Side-chain swaps in a minibinder against a Haloferacaceae acetyltransferase

Target, an acetyltransferase (GNAT) domain-containing protein: MGTSHDADVRPATGGDLVAVMRLLDAAVLEADAAVVSDRIDEGAVLVADGDGRVVGALVLDADADTAHVDAVAVQTERRGRGIGSALVEAAAASVDGDLTAEFDERVRPFYESLGFDVSAADENSENSDRTRLRGRLRGSR

Starting binder, 84 residues: NKYRTPENRVTKSDAANGQYAFYKVIKKEYGKILTDEQESKIAYAFSKYIRKNATKEELKEILGSKEKQKEFVEILKKKLGIKN

Backbone model:
Amino acid sequence: MGTSHDADVRPATGGDLVAVMRLLDAAVLEADAAVVSDRIDEGAVLVADGDGRVVGALVLDADADTAHVDAVAVQTERRGRGIGSALVEAAAASVDGDLTAEFDERVRPFYESLGFDVSAADENSENSDRTRLRGRLRGSR
Amino acid sequence: NKYRTPENRVTKSDAANGQYAFYKVIKKEYGKILTDEQESKIAYAFSKYIRKNATKEELKEILGSKEKQKEFVEILKKKLGIKN
Repeated sequence: MGTSHDADVRPATGGDLVAVMRLLDAAVLEADAAVVSDRIDEGAVLVADGDGRVVGALVLDADADTAHVDAVAVQTERRGRGIGSALVEAAAASVDGDLTAEFDERVRPFYESLGFDVSAADENSENSDRTRLRGRLRGSR
Repeated sequence: NKYRTPENRVTKSDAANGQYAFYKVIKKEYGKILTDEQESKIAYAFSKYIRKNATKEELKEILGSKEKQKEFVEILKKKLGIKN
């Protein structure tokens, strides 16, 4: 099994919808294809293209007060190779302000390594999952 | 003869949902014959076609009929130059 470790991050196009949905489904991230399609049209979805295949995706929420990462998914066989980091870094570069995300404790090291300031999510008391965290990456000036 | 109106036409949302739904149908029925890339290209071509030409009722009929699905797969394979 030969691999290329280089993946180019680019905006998704309509032809990428299925690949993005497959990645989200494999990551057990429930997503509505119509919503993801709208985000693609708005320029709010990035894909990692490795050897002509979509191997990772990041979905931004265009309606947030700041840019919010709704999902990051990387093909299982390609994890640990910096693809998720490349997606987040490209997302941060694509927005004028801060970038936020919500995640559980298990992925906290990933976001901390990228420079996110991590705190408890506002809804912890209403949610039985007390490991929900919020990260904020400050925009460059 | 199915006339498209603002109320009955396939919307952008319908087309996106139809794209992924049609992909899953193709994958189930043709996954041994077509590559994932070919299946995705067919599903995208299908989405563009229904967005431009179809009513919501026609989309529902296509997704519920293996014979209509087969017809669309063959037409779209030809349009895309897919030979397997």

The site was mostly helical, spanning the target's Gly14 to Asp25 and Ala33 to Asp41. It offered small and nonpolar residues, including Val18 and Met21, alongside Arg22 and several aspartates. The binder faced it with its first two helices. All structures and binding effects here were computed, not measured, and may be mistaken. Each variant was compared with the baseline, the best design up to that point.

The first variant combined S13D and A16P in the binder's first helix, where Ser13 grazed the target's Ala34 and Ala16 rested against it. Binding probably deteriorated sharply. No reliable bound arrangement emerged. Proline may have distorted the helix, or the new aspartate may have been repelled by the target's Asp38.

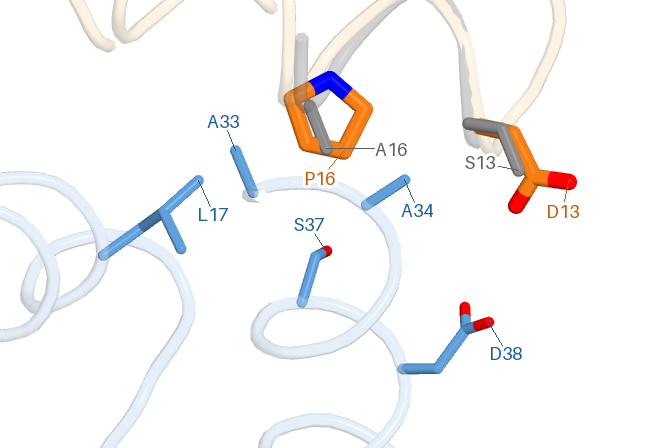
A16P and S13D near the target's Ala33, Ala34 and Asp38, with old side chains gray, new ones orange and target residues blue. Each close-up shows one of several predicted models, with close polar atoms joined by dashes; some don't hold up in repeat predictions, and the text doesn't count them.

S13N revisited Ser13, together with Y44P in the second helix, where Tyr44 lay against the target's Gly14 and Gly15. The predicted strength of binding shrank. Asn13 reached Ala34, but Pro44 made no lasting contact. Glycines leave room for a ring to lie close to the backbone, and losing that cover was a plausible cause.

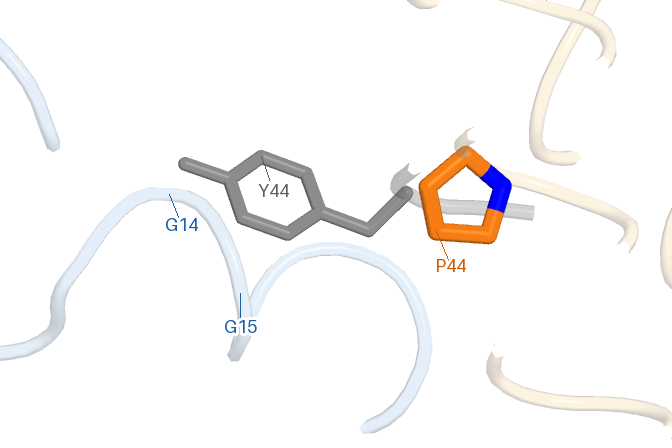
Y44P beside the target's Gly14 and Gly15.

Next came Q19S and S40N. The binder's Gln19 hydrogen-bonded to the backbone of the target's Gly14 and touched Leu17, while Ser40 met Val18. The modelled interaction benefited, and both swaps entered the baseline. Ser19 only brushed the target, and Asn40 stayed against Val18. The binder's Ala43 now reached Val18 too, and Tyr20 gained a hydrogen bond to the backbone of Met21. The helices may have settled closer, though neither swap could be credited alone.

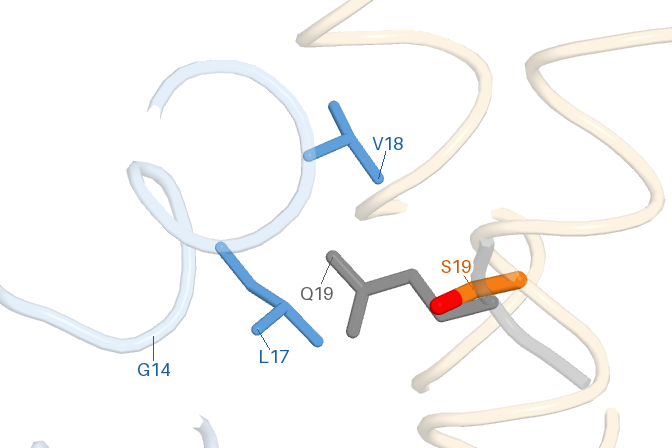
Q19S near the target's Gly14, Leu17 and Val18.

K12E was paired with Y20Q. The binder's Lys12 formed salt bridges with the target's Asp38 and Asp41 and hydrogen-bonded to Ser37. Tyr20 covered Val18, Met21 and Asp25, hydrogen-bonding to the last two. Judged against the baseline, the predicted hold was far looser. The variant found no dependable placement, perhaps because glutamate faced like charges and glutamine lacked the ring's nonpolar surface.

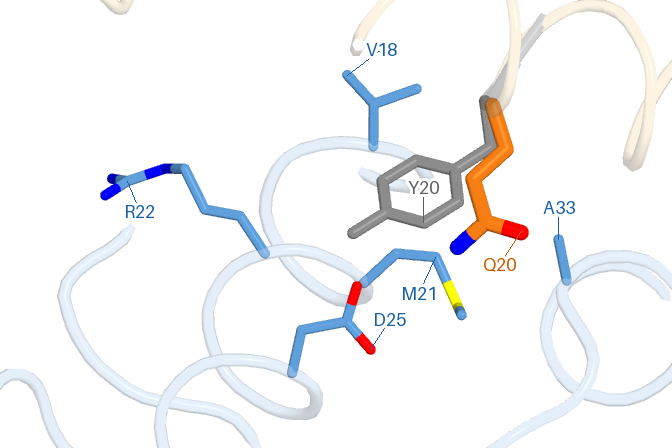
Y20Q laid onto the baseline's pose, near the target's Val18, Met21 and Asp25.

S13E and A43I replaced small binder residues beside the target's Ala34 and Val18, respectively. Together they produced much looser computed binding. Both new side chains touched those same partners, but Tyr20 and Asn40 lost Val18, and Tyr20 lost its bond to the Met21 backbone. Branched isoleucine may have propped the interface open, although the added negative charge could also have contributed.

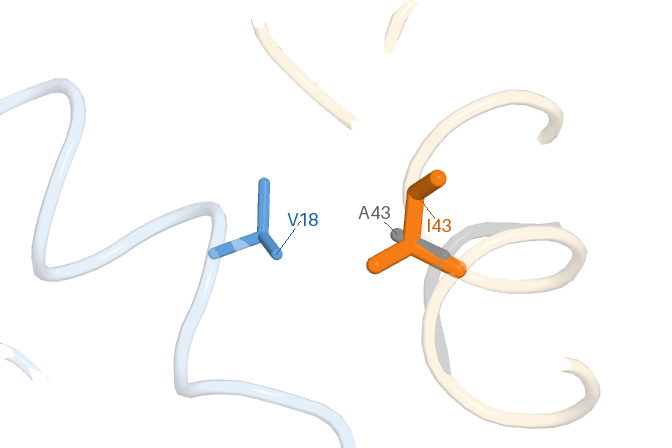
A43I beside the target's Val18.

In the variant with A16L and D36Y, the original Ala16 lay just within reach of the target's Leu17, Ala33, Ala34 and Ser37, and Asp36 formed a salt bridge with Arg22. The pair was predicted to be strongly unfavorable for binding. The complex could not be modelled with confidence. Leucine may have overfilled a tight space, while tyrosine traded a complementary charge for bulk.

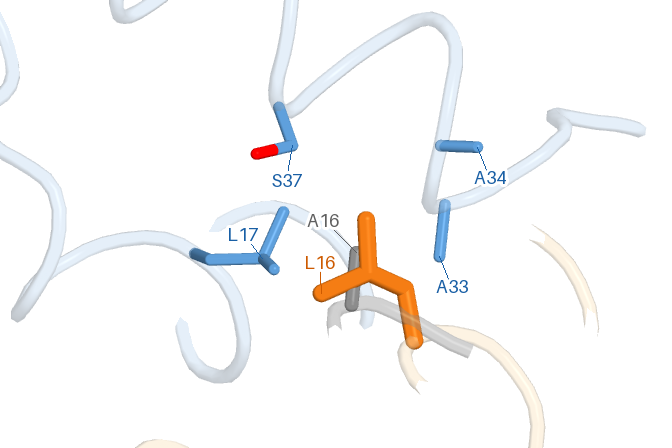
A16L among the target's Leu17, Ala33, Ala34 and Ser37.

Y20V and E37I changed the binder's ring over Val18, Met21 and Asp25, and a glutamate that leaned on the target's Arg53. Binding probably deteriorated. Val20 kept only Met21, and the binder's Asn17 lost its hydrogen bond to the Ala34 backbone. New contacts, from Ile37 to Gly52 and from Asp36 to Arg53, apparently did not compensate. Valine seemed too short to span the patch.

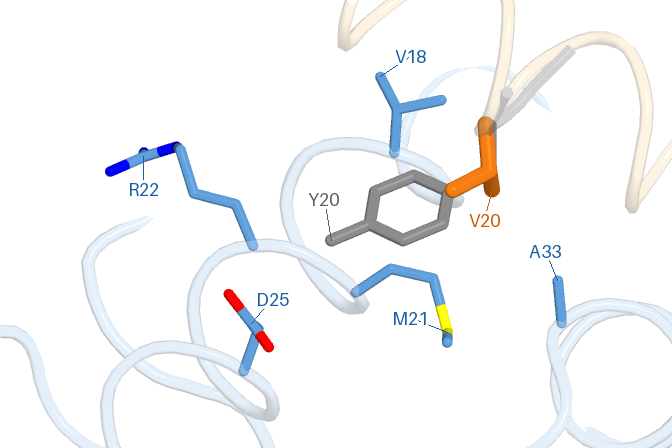
Y20V near the target's Val18, Met21 and Asp25.

Another variant joined D36Y with A43M, altering the binder's salt bridge to Arg22 and its small contact with Val18. The expected strength of binding shrank greatly. No convincing complex formed in the prediction. Methionine may have crowded Val18, but tyrosine at position 36 was an equally possible cause.

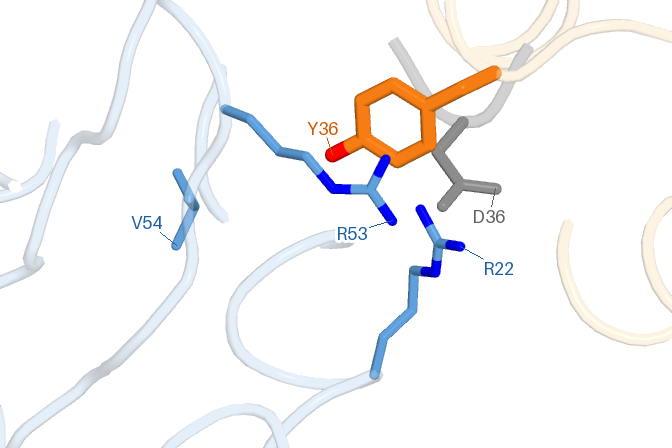
D36Y near the target's Arg22, Arg53 and Val54.

A16T and S19A altered two light contacts, Ala16 near the target's Ala33 and Ala34, and Ser19 near Leu17 and Val18. The predicted interaction suffered badly, and the binder's position became uncertain. Such faint contacts explained little. Still, all three replacements for Ala16 had accompanied large losses, suggesting little spare room there.

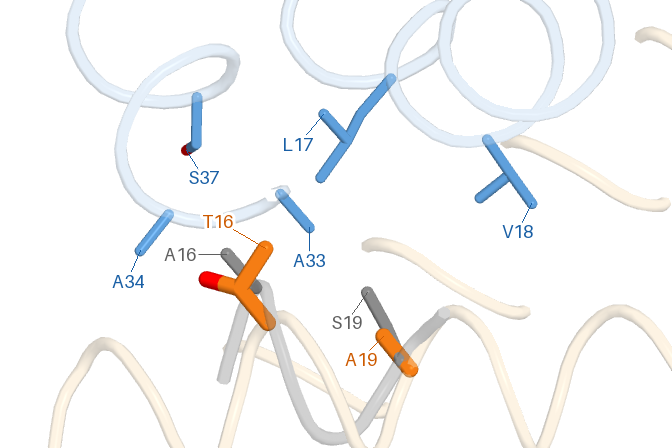
A16T and S19A near the target's Leu17, Val18, Ala33 and Ala34.

K12E returned with Y20L, again replacing the lysine at the target's Asp38 and Asp41 and the ring over Val18 and Met21. Against the baseline, the computed hold was much looser, with no trustworthy docking. Keeping position 20 nonpolar did not rescue the pairing. Charge repulsion and the missing ring both remained possible reasons.

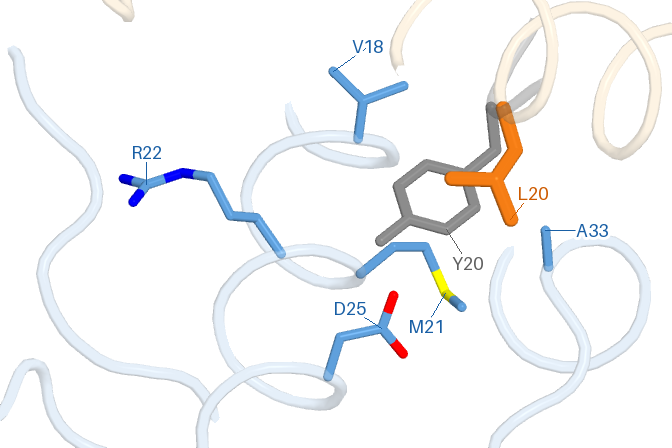
Y20L laid onto the baseline's pose, near the target's Val18, Met21 and Asp25.

Y20W came with Q69M. Tyr20 had its contacts with the target's Val18, Met21 and Asp25, while Gln69, in the binder's fourth helix, had no persistent partner on the target. The swaps produced tighter predicted binding, and both were carried forward. Trp20 spread across Val18, Met21, Arg22, Asp25 and Ala33, while Met69 stayed out of contact. The broader ring was the likelier source of the gain, which came despite losing tyrosine's hydrogen bonds and the salt bridge from Asp36 to Arg22.

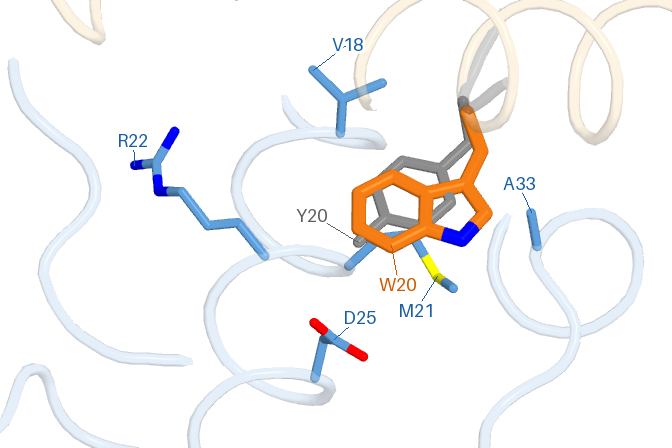
Y20W among the target's Val18, Met21, Arg22, Asp25 and Ala33.

N40D and E58Q followed. The binder's Asn40 touched Val18 and by now hydrogen-bonded to Arg22, whereas Glu58 lay off the interface. The pair was about neutral for modelled binding, so the baseline stood. Asp40 formed a salt bridge with Arg22 but gave up Val18, plausibly an even trade, and Gln58 remained uninvolved.

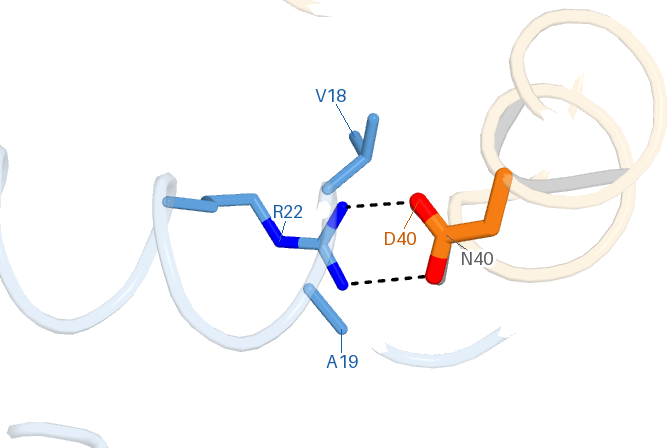
N40D near the target's Val18, Ala19 and Arg22.

N17L and W20Y replaced the asparagine bonded to the target's Ala34 backbone and the tryptophan spanning Val18 to Ala33. Binding probably deteriorated steeply. The prediction settled on no clear complex. Since earlier baselines had docked with Tyr20, suspicion fell mainly on leucine, whose side chain cannot form a hydrogen bond.

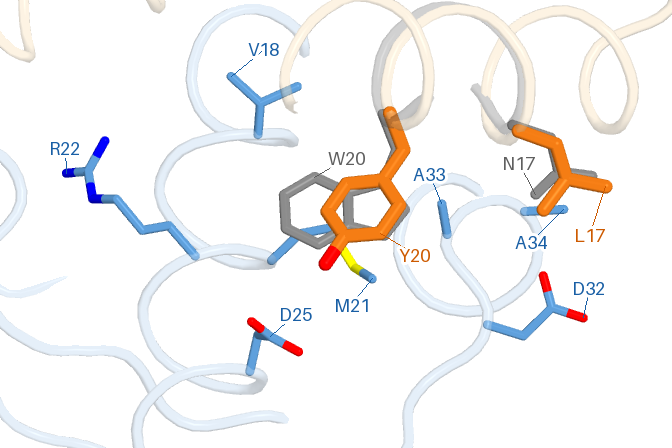
W20Y and N17L laid onto the baseline's pose, near the target's Met21, Asp25, Ala33 and Ala34.

N17R and Y44H changed the same link to Ala34 and the binder's ring over Gly14 and Gly15. The computed strength of binding fell a long way, leaving the binder without a reliable placement. Arginine can donate hydrogen bonds but may have been too long for this one, and histidine offered a smaller, more polar ring.

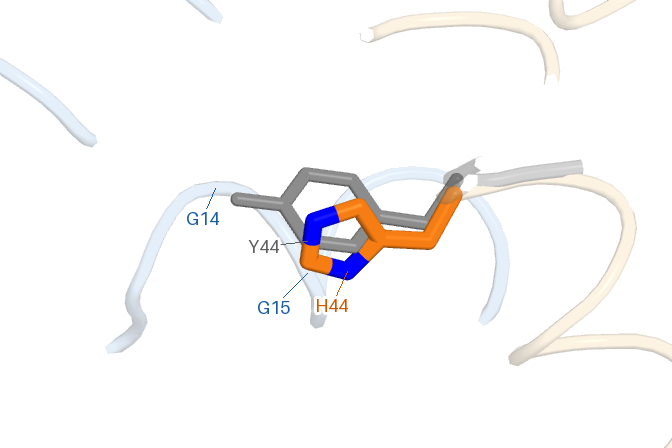
Y44H laid onto the baseline's pose, beside the target's Gly14 and Gly15.

W20F with Y44H swapped both the ring on the Met21 patch and the ring on the target's glycines. The modelled interaction suffered greatly. Phe20 touched only Met21, His44 touched only Gly15, and Asn40 lost Val18. Aromatic character alone seemed insufficient, with ring size likely mattering at one or both positions.

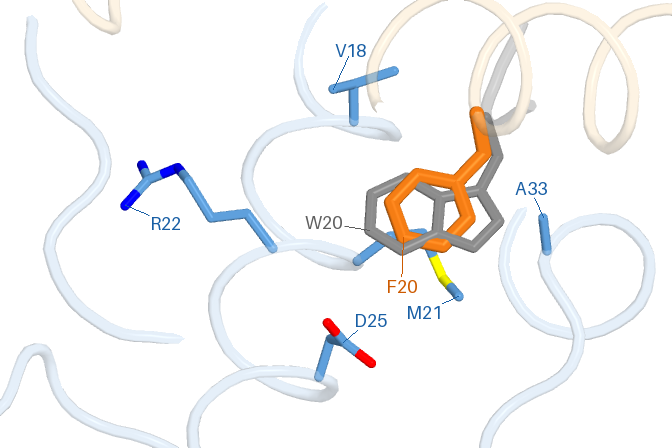
W20F near the target's Val18, Met21, Arg22, Asp25 and Ala33.

K12S and A43P replaced the binder's lysine at Ser37, Asp38 and Asp41 and its alanine at Val18. The predicted hold was neither clearly firmer nor looser, and the baseline was kept. Ser12 lost contact with the target, and compact Pro43 kept Val18, though Asn40 lost it. The binder's Asp36 and Glu39 gained salt bridges with Arg22, while Lys27 came near that like charge. The new bridges may have offset the lost ones. Lys12 thus looked dispensable here, so the K12E variants may have suffered more from repulsion or their position 20 swaps than from its absence.

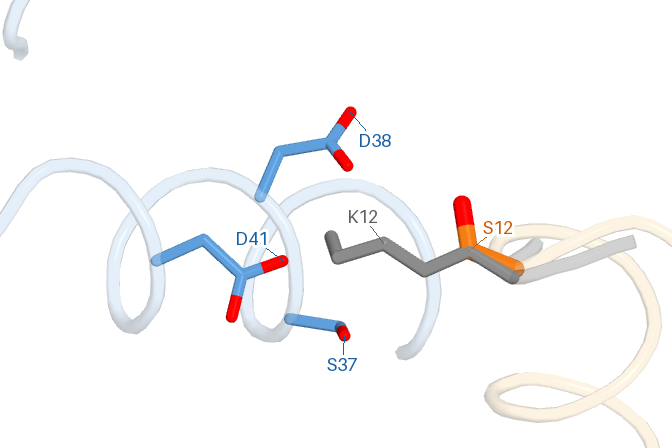
K12S near the target's Ser37, Asp38 and Asp41.

The best design carried Q19S, Y20W, S40N and Q69M. It had a confidently modelled interface and was predicted to bind far better than the start.

Final binder: NKYRTPENRVTKSDAANGSWAFYKVIKKEYGKILTDEQENKIAYAFSKYIRKNATKEELKEILGSKEKMKEFVEILKKKLGIKN

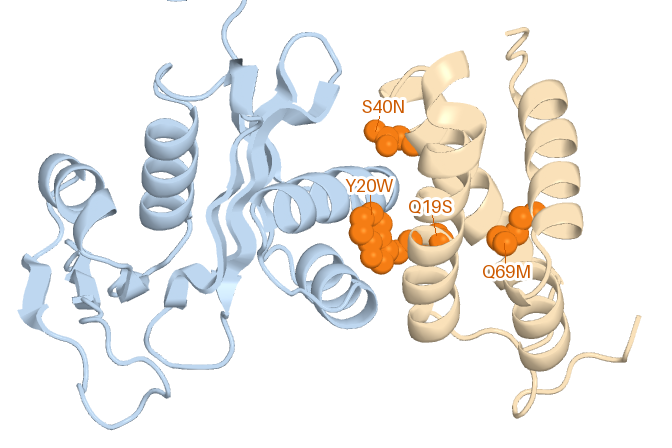
The final complex, with the target pale blue, the binder pale orange and side chains that differ from the start as orange spheres.

Overall, the predictions favored a broad ring at binder position 20, best of all tryptophan, over the target's Val18, Met21 and Arg22. They favored Tyr44 over the two glycines and Asn17 at the Ala34 backbone. Tyr23, never varied, also contacted Val18 and Arg22. Position 40 accepted asparagine or aspartate facing Arg22, positions 16 and 43 appeared to need compact side chains, and serine served at 19. Lys12 complemented Asp38 and Asp41, although serine was tolerated alongside Pro43. The predictions argued against acidic residues at 12 and 13, bulk at 16, 36 and 43, replacing Asn17, and shrinking the rings at 20 and 44. Because all swaps came in pairs, these single-position preferences remained inferences.